# Helix against helix: a minibinder for a putative DNA-binding protein

A phenylalanine sits on a helix of the target, a putative DNA-binding protein from Pseudomonadota, with isoleucine, tryptophan and alanine close by. A 77-residue minibinder lays its own helices across this patch.

Target sequence: MNYARKKIVFDTSSLIPICLYPERAPAQIFKRAIFNHDLFASSETITELMAVLARPKFDAWRSANQRMAWGIFYQSVVIVIDSTVKIDDCRDVKDNKFLELAVSAQADILISSDIHLLELHPYRNMDIIKLKDFGERFF

Starting binder: QTPEEEVNFVLHPDFVKFGKKLFRISRSFYRKKLPEDELRKRLFSELDKFLKKYPQFIPFKGFLIELIEYLLYNVYN

Structure prediction before any mutation:
Amino acid sequence: MNYARKKIVFDTSSLIPICLYPERAPAQIFKRAIFNHDLFASSETITELMAVLARPKFDAWRSANQRMAWGIFYQSVVIVIDSTVKIDDCRDVKDNKFLELAVSAQADILISSDIHLLELHPYRNMDIIKLKDFGERFF
Amino acid sequence: QTPEEEVNFVLHPDFVKFGKKLFRISRSFYRKKLPEDELRKRLFSELDKFLKKYPQFIPFKGFLIELIEYLLYNVYN
């Protein structure tokens, strides 16, 4: 049975482990998502990701060059859109941009490990779930 | 090159557009189950053409090679 193509948004928290541990299950789930579904980002969320990946604290896991190369990989696989709505439903104000992006993209799924986003599930016509739950449900 | 200059340069529209082209080619190979050696040849051929057309990106060739290896890994593993 083929699942319908979904529209997916990842928040920054869900992407970091994928970047740092390319051989683990989260990266395999991400791979299946990019080849079977449509992933959306905005310029704002890509800029945040690149800034986070540049932080020296991650040098202990992977080199800065490898993390930036992964950021370029992510940038290459996403569809970039501008947000068309304003949303203030998240208790953590910095995370509202992911809700705005997801609603603007008409996303089916927002993938996050952030409790402030996860607690909003179900959100309008969208699931807000962890990457592991997405992998179990759709693969 | 400073880390900030590297981030700004890799966000350049032509650099971004090239990465998306490599992904579209790789996704096609994934869907059609085409051979790894053919994808490798195709992606490196595209890289050579890109750097000839845009020599200003030659200092960032290492990032593009790592992108190609990520794409190959993800298509075939």
């Amino acid at each position: 049975m083929n699942y319908a193509r979904k529209k997916i948004v990842f928040d920054t928290s869900s992407l970091i482990p994928i970047c740092l541990y390319p051989e683990r299950a989260p990266a395999q789930i991400f791979k299946r998502a990019i080849f079977n579904h449509d992933l959306f980002a905005s310029s704002e969320t890509i800029t945040e990701l690149m800034a986070v990946l540049a932080r020296p604290k991650f040098d202990a896991w992977r080199s800065a060059n490898q993390r930036m190369a992964w950021g370029i990989f992510y940038q290459s696989v996403v569809i970039v859109i501008d947000s068309t709505v304003k949303i203030d439903d998240c208790r953590d104000v910095k995370d509202n941009k992911f809700l705005e992006l997801a609603v603007s993209a008409q996303a089916d799924i927002l993938i996050s490990s952030d409790i402030h986003l996860l607690e909003l599930h179900p959100y309008r016509n969208m699931d807000i779930i962890k990457l592991k739950d997405f992998g179990e449900r759709f693969f | 090159q400073t880390p900030e200059e590297e981030v700004n340069f890799v966000l350049h529209p032509d650099f971004v557009k090239f990465g998306k082209k490599l992904f579209r080619i790789s996704r096609s190979f994934y869907r059609k189950k085409l051979p790894e050696d053919e994808l490798r040849k195709r992606l490196f051929s595209e890289l050579d053409k890109f750097l000839k057309k845009y020599p200003q990106f030659i200092p960032f060739k290492g990032f593009l090679i790592e992108l190609i290896e990520y794409l190959l890994y993800n298509v075939y593993n």

The structures and outcomes described here are all computed predictions, and none has been checked by experiment.

The phenylalanine is target Phe73, met by the binder's fourth helix. Helix 2 runs past target Ser76 and Phe35, while helix 1 reaches target Ile72. Each design is compared with the working design, the best so far, which at first is the starting binder.

## L11V and F23L

The L11V/F23L variant is predicted to be far less able to bind the target. Binder Leu11, in helix 1, only grazes the surface, whereas Phe23, in helix 2, rests against target Ile34, Phe35, Ser76 and Val77. With both shortened, the binder cannot be placed reliably. Lost packing is a plausible cause, but neither mutation can be blamed alone.

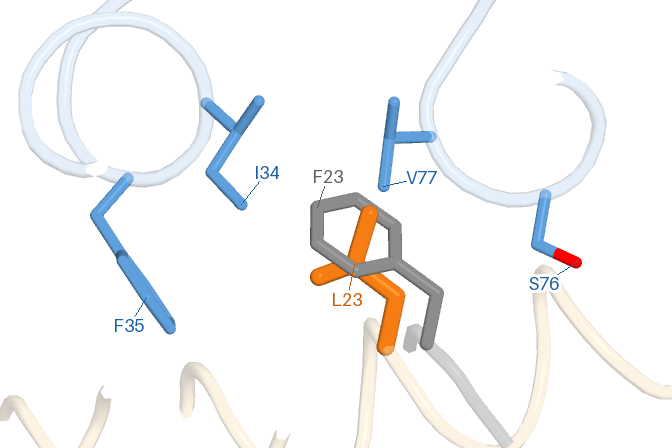
F23L is shown with the old side chain gray, the new one orange, and target Ile34, Phe35, Ser76 and Val77 blue. Throughout, dashed lines are the polar contacts of just the one model drawn; only those that persist from model to model count as bonds in the text.

## L67R and Y73R

Carrying L67R and Y73R in helix 4, the binder is impaired in predicted binding. Its Leu67 covers target Ile72 and Phe73, and arginine keeps only Phe73. At binder position 73, a marginal tyrosine gives way to an arginine with no lasting contact. Charge on the nonpolar patch is the likelier problem, although the mutations are not separated.

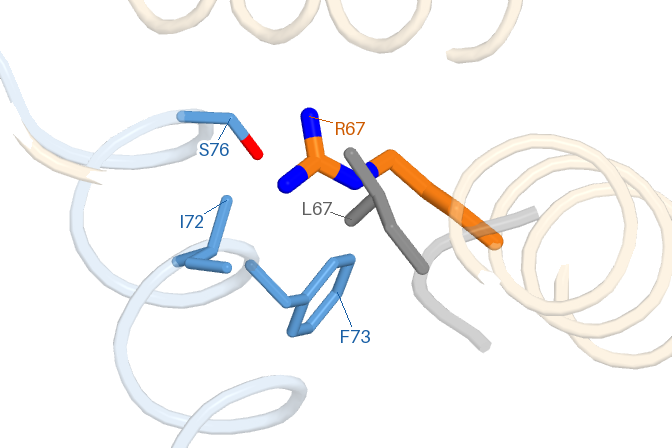
L67R appears beside target Ile72, Phe73 and Ser76.

## F23G

For F23G, computed binding is sharply down. Glycine gives up the ring's packing against target Ile34, Phe35 and Val77 and scarcely reaches Ser76. Binder Val16 and Lys20 also lose packing. Helix 2 seems to need a side chain here, and glycine's flexibility may further unsettle it.

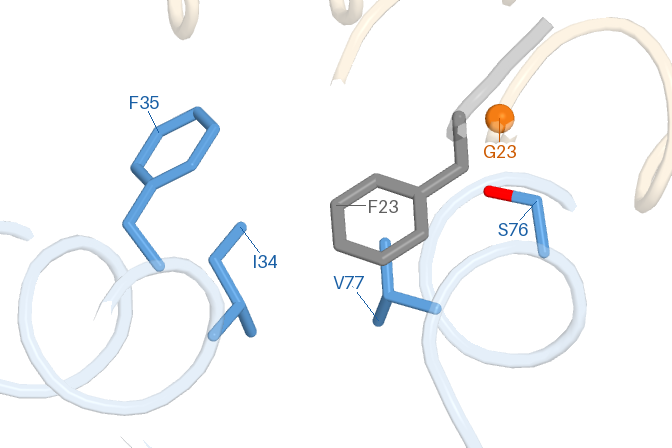
F23G faces target Ile34, Phe35, Ser76 and Val77.

## Y73F

Relative to the working design, Y73F makes the modelled interaction neither stronger nor weaker. Binder Tyr73 only skims target Pro22, Glu23 and Gln28, and phenylalanine skims Pro22, so the hydroxyl probably contributes little. Nearby, binder Tyr70 loses its hydrogen bonds to target Arg62 and Gln66 without evident cost.

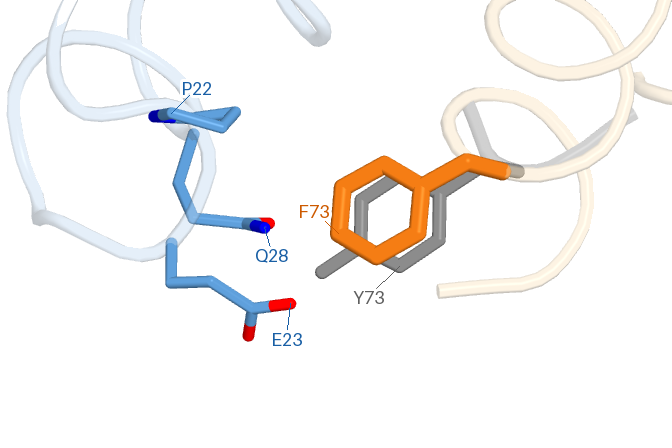
Y73F is drawn with target Pro22, Glu23 and Gln28.

## N74S

The predicted binding outlook for N74S is likely neutral. Near the end of helix 4, serine lies against target Lys31 and Phe35 as asparagine does, suggesting that a smaller polar residue suffices.

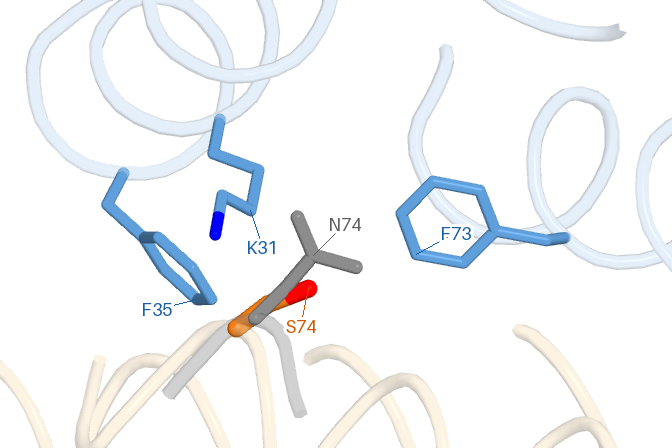
N74S is shown near target Lys31, Phe35 and Phe73.

## L71E and N77L

If tested, L71E with N77L is expected to come out behind the working design. Glutamate at binder position 71 still meets target Phe73, but sets a carboxylate where leucine offers hydrocarbon. At the binder's terminus, Leu77 lacks the backbone hydrogen bond that Asn77 makes to target Lys31. Either change could account for the decline, and the starting binder remains the working design.

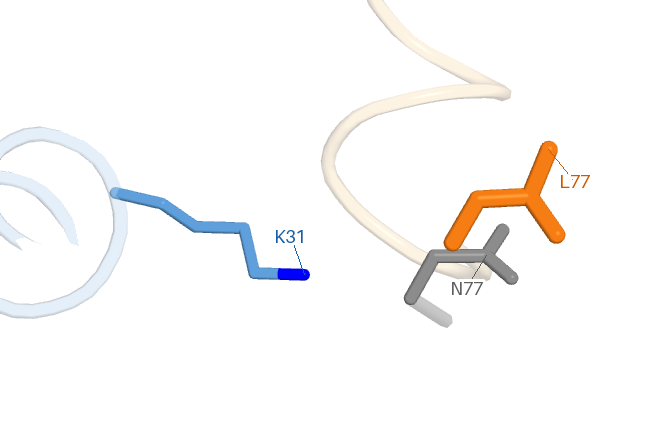
N77L appears next to target Lys31.

## R27M and F63I

The R27M/F63I variant is predicted to be far better able to bind. In helix 2, methionine preserves packing on target Phe35 while removing a positive charge near target Arg5. In helix 4, isoleucine keeps the phenylalanine's contacts with target Asn65, Met68 and Ala69 but releases Ile72.

Elsewhere, binder Val10 gains target Met68, and binder Phe23 trades target Ile34 and Phe35 for Phe73. Relief of repulsion and a closer fit may both contribute, in unknown shares. Both mutations enter the working design.

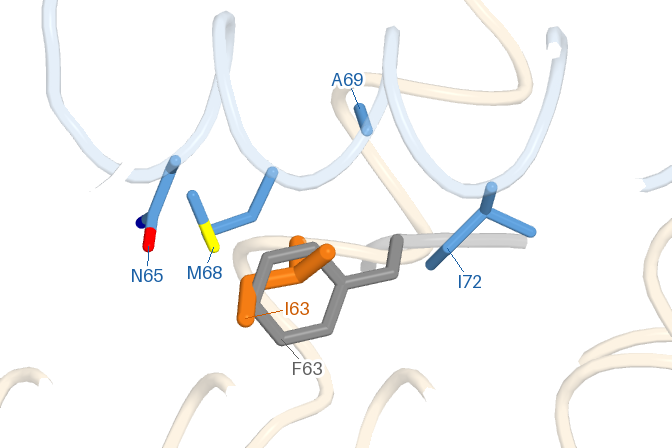
F63I is shown with target Asn65, Met68, Ala69 and Ile72.

## Y70W

With Y70W, the binder is essentially unchanged in predicted binding. Its Tyr70, in helix 4, packs against target Trp70 and Phe73 and hydrogen-bonds to the former. The larger indole keeps the packing and reaches target Pro22 but lacks the hydrogen bond, apparently an even exchange.

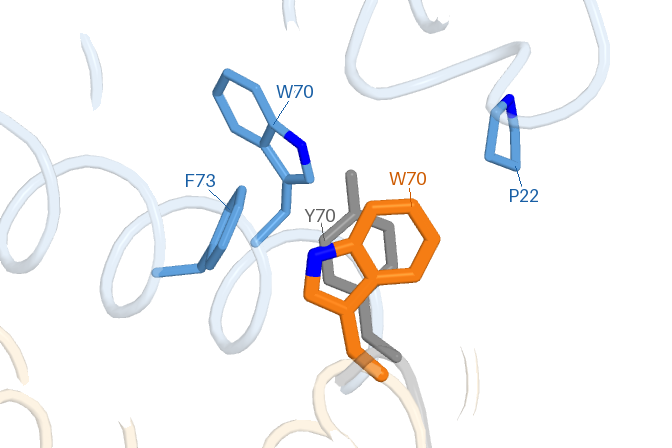
Binder mutation Y70W appears among target Pro22, Trp70 and Phe73.

## N74T

The computed call for N74T is that binding stays flat. Threonine retains the backbone hydrogen bond to target Lys31 and adds packing there. A main-chain interaction would help explain why the side chain matters little.

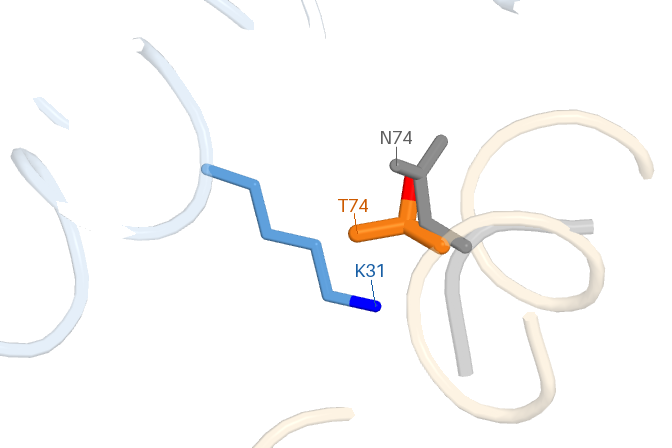
N74T is drawn beside target Lys31.

## I63Y

I63Y makes the modelled interaction weaker than that of the working design. Tyrosine touches target Asn65, Met68 and Ile72 but gives up Ala69. Binder Val10, Leu11 and Phe23 lose their packing on target Met68, Met50 and Phe73, respectively. This partly reverses the rearrangement seen with R27M/F63I, suggesting that a bulky ring here hinders the seating of the other helices. Isoleucine stays.

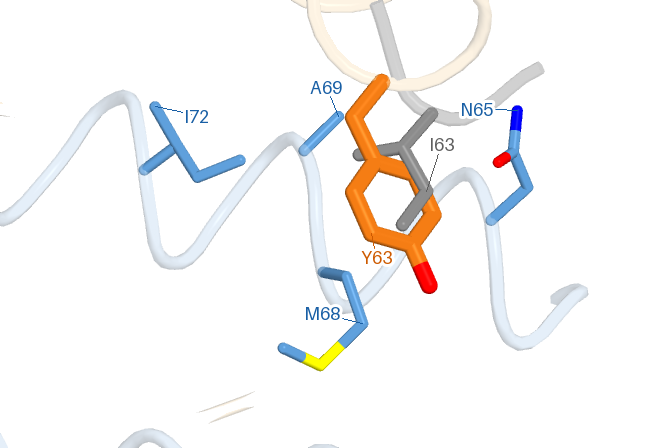
I63Y faces target Asn65, Met68, Ala69 and Ile72.

## Y73F in the R27M/F63I background

In this setting, the predicted effect of Y73F on binding is likely neutral. Tyrosine brushes target Pro22 and Glu23, whereas phenylalanine settles against Glu23. That contact with a polar loop at the rim appears to be worth little.

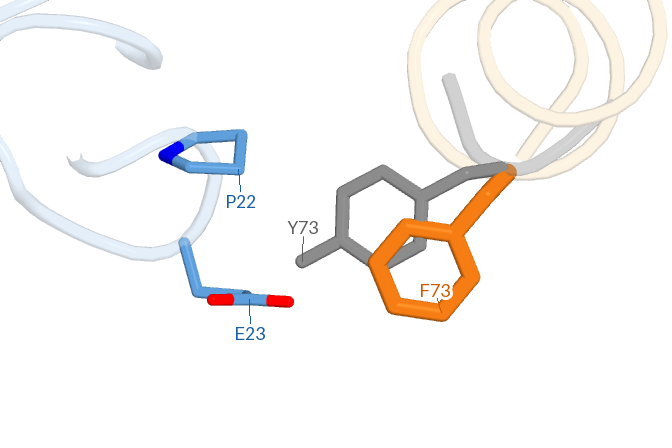
Y73F is shown alongside target Pro22 and Glu23.

## K20R

In a test, K20R is expected to finish level with the working design. From helix 2, both residues hydrogen-bond to the backbone of target Gln75 and engage Ser76 through packing and a backbone hydrogen bond. One long, positive side chain seems to stand in for the other.

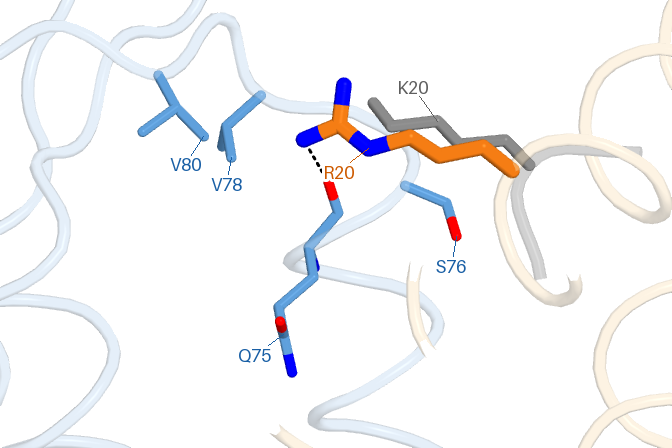
K20R appears with target Gln75, Ser76, Val78 and Val80.

## F15V

F15V is predicted to leave the binder better able to bind the target. Valine, in helix 2, maintains the phenylalanine's contact with target Ile72. The gains lie elsewhere: binder Pro3 meets target Pro56, and binder Val75 meets target Phe73. The smaller side chain may let the helices settle closer to the surface. F15V joins the working design.

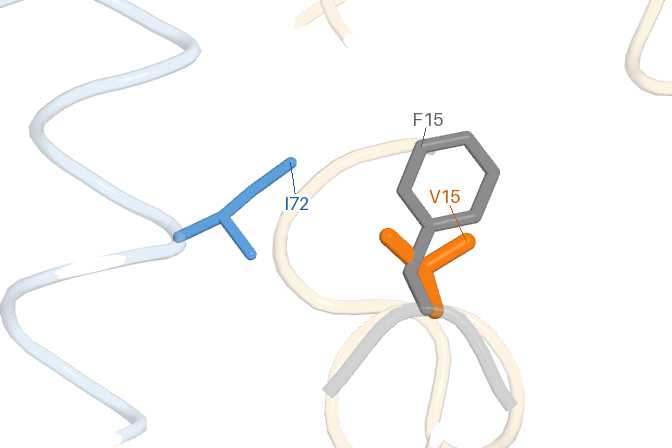
F15V is drawn against target Ile72.

## E6R and F23Q

Carrying E6R and F23Q, the binder shows no appreciable change in computed binding. In helix 1, arginine keeps the glutamate's contact with target Met68 and adds Ala64. Glutamine reaches target Phe73, Ser76 and Val77 as phenylalanine does, though binder Gly19 and Lys20 lose their backbone hydrogen bonds to Ser76. Position 23 may need reach more than aromaticity, unless E6R masks a loss. Neither mutation is kept.

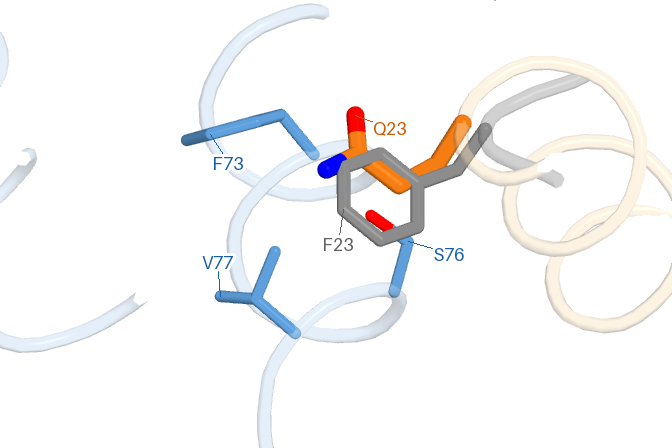
F23Q is shown with target Phe73, Ser76 and Val77.

## E66N

Predicted binding is flat for E66N. Glutamate and asparagine both lean from helix 4 onto target Asn65 and Gln66. These partners are uncharged, which may be why the negative charge is dispensable.

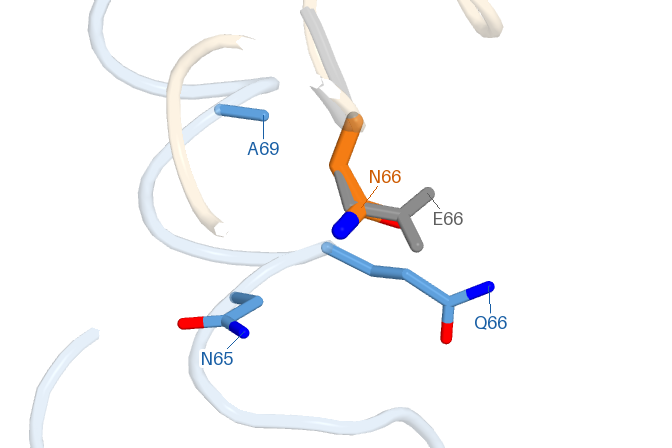
E66N appears near target Asn65, Gln66 and Ala69.

## I63L

Compared with the working design, I63L neither strengthens nor weakens the modelled interaction. Leucine covers target Asn65, Met68 and Ala69 just as isoleucine does. The site seems to accept a medium aliphatic side chain with either branching pattern.

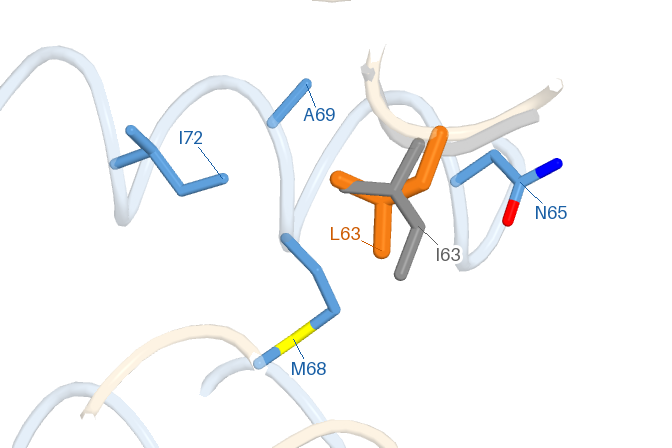
I63L is drawn with target Asn65, Met68, Ala69 and Ile72.

## Y70F

For Y70F, the computed binding outlook is likely neutral. Removing the hydroxyl ends the hydrogen bond to target Trp70, while the ring still lies against that residue and target Phe73. Together with Y70W, this suggests that the packing suffices without the bond.

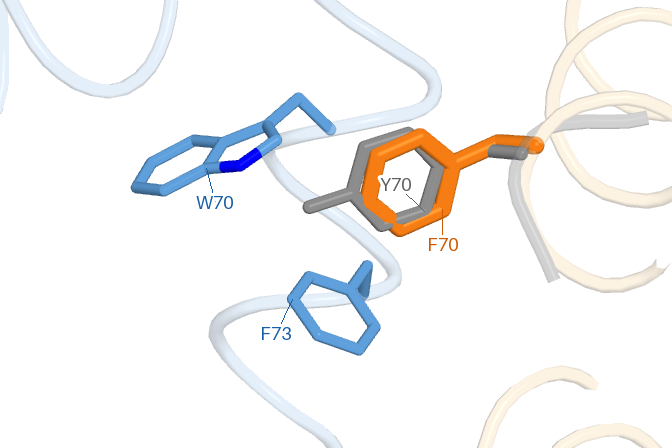
Binder mutation Y70F faces target Trp70 and Phe73.

## The design carrying F15V, R27M and F63I

The best design overall carries F15V, R27M and F63I. It is predicted to bind far better than the starting binder, and its interface is modelled with confidence.

Final sequence: QTPEEEVNFVLHPDVVKFGKKLFRISMSFYRKKLPEDELRKRLFSELDKFLKKYPQFIPFKGILIELIEYLLYNVYN

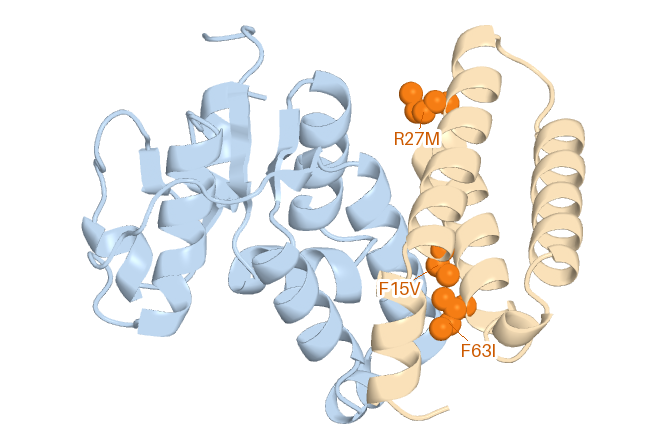
The whole final complex shows the target in pale blue and the binder in pale orange, with side chains that differ from the start as orange spheres.

## What this target wants from a binder

The predictions favor a nonpolar cover for target Ile72 and Phe73, supplied by binder Val10, Val15, Phe23, Leu67, Tyr70, Leu71 and Val75. Backbone hydrogen bonds border it, from binder Gly19 and Lys20 to target Ser76 and from binder Asn74 to target Lys31.

On the binder, they favor valine over phenylalanine at 15, isoleucine or leucine at 63, and a side chain at 23 that reaches target Ser76 and Val77. Uncharged methionine appears to suit 27, though it is only assessed together with F63I. Tyrosine, phenylalanine and tryptophan serve alike at 70, and positions 20, 66, 73 and 74 tolerate conservative changes.

The predictions disfavor glycine at 23, tyrosine at 63 and the L11V/F23L combination. On the less direct evidence of paired mutations, they also argue against charge at 67 or 71, where the binder meets target Phe73.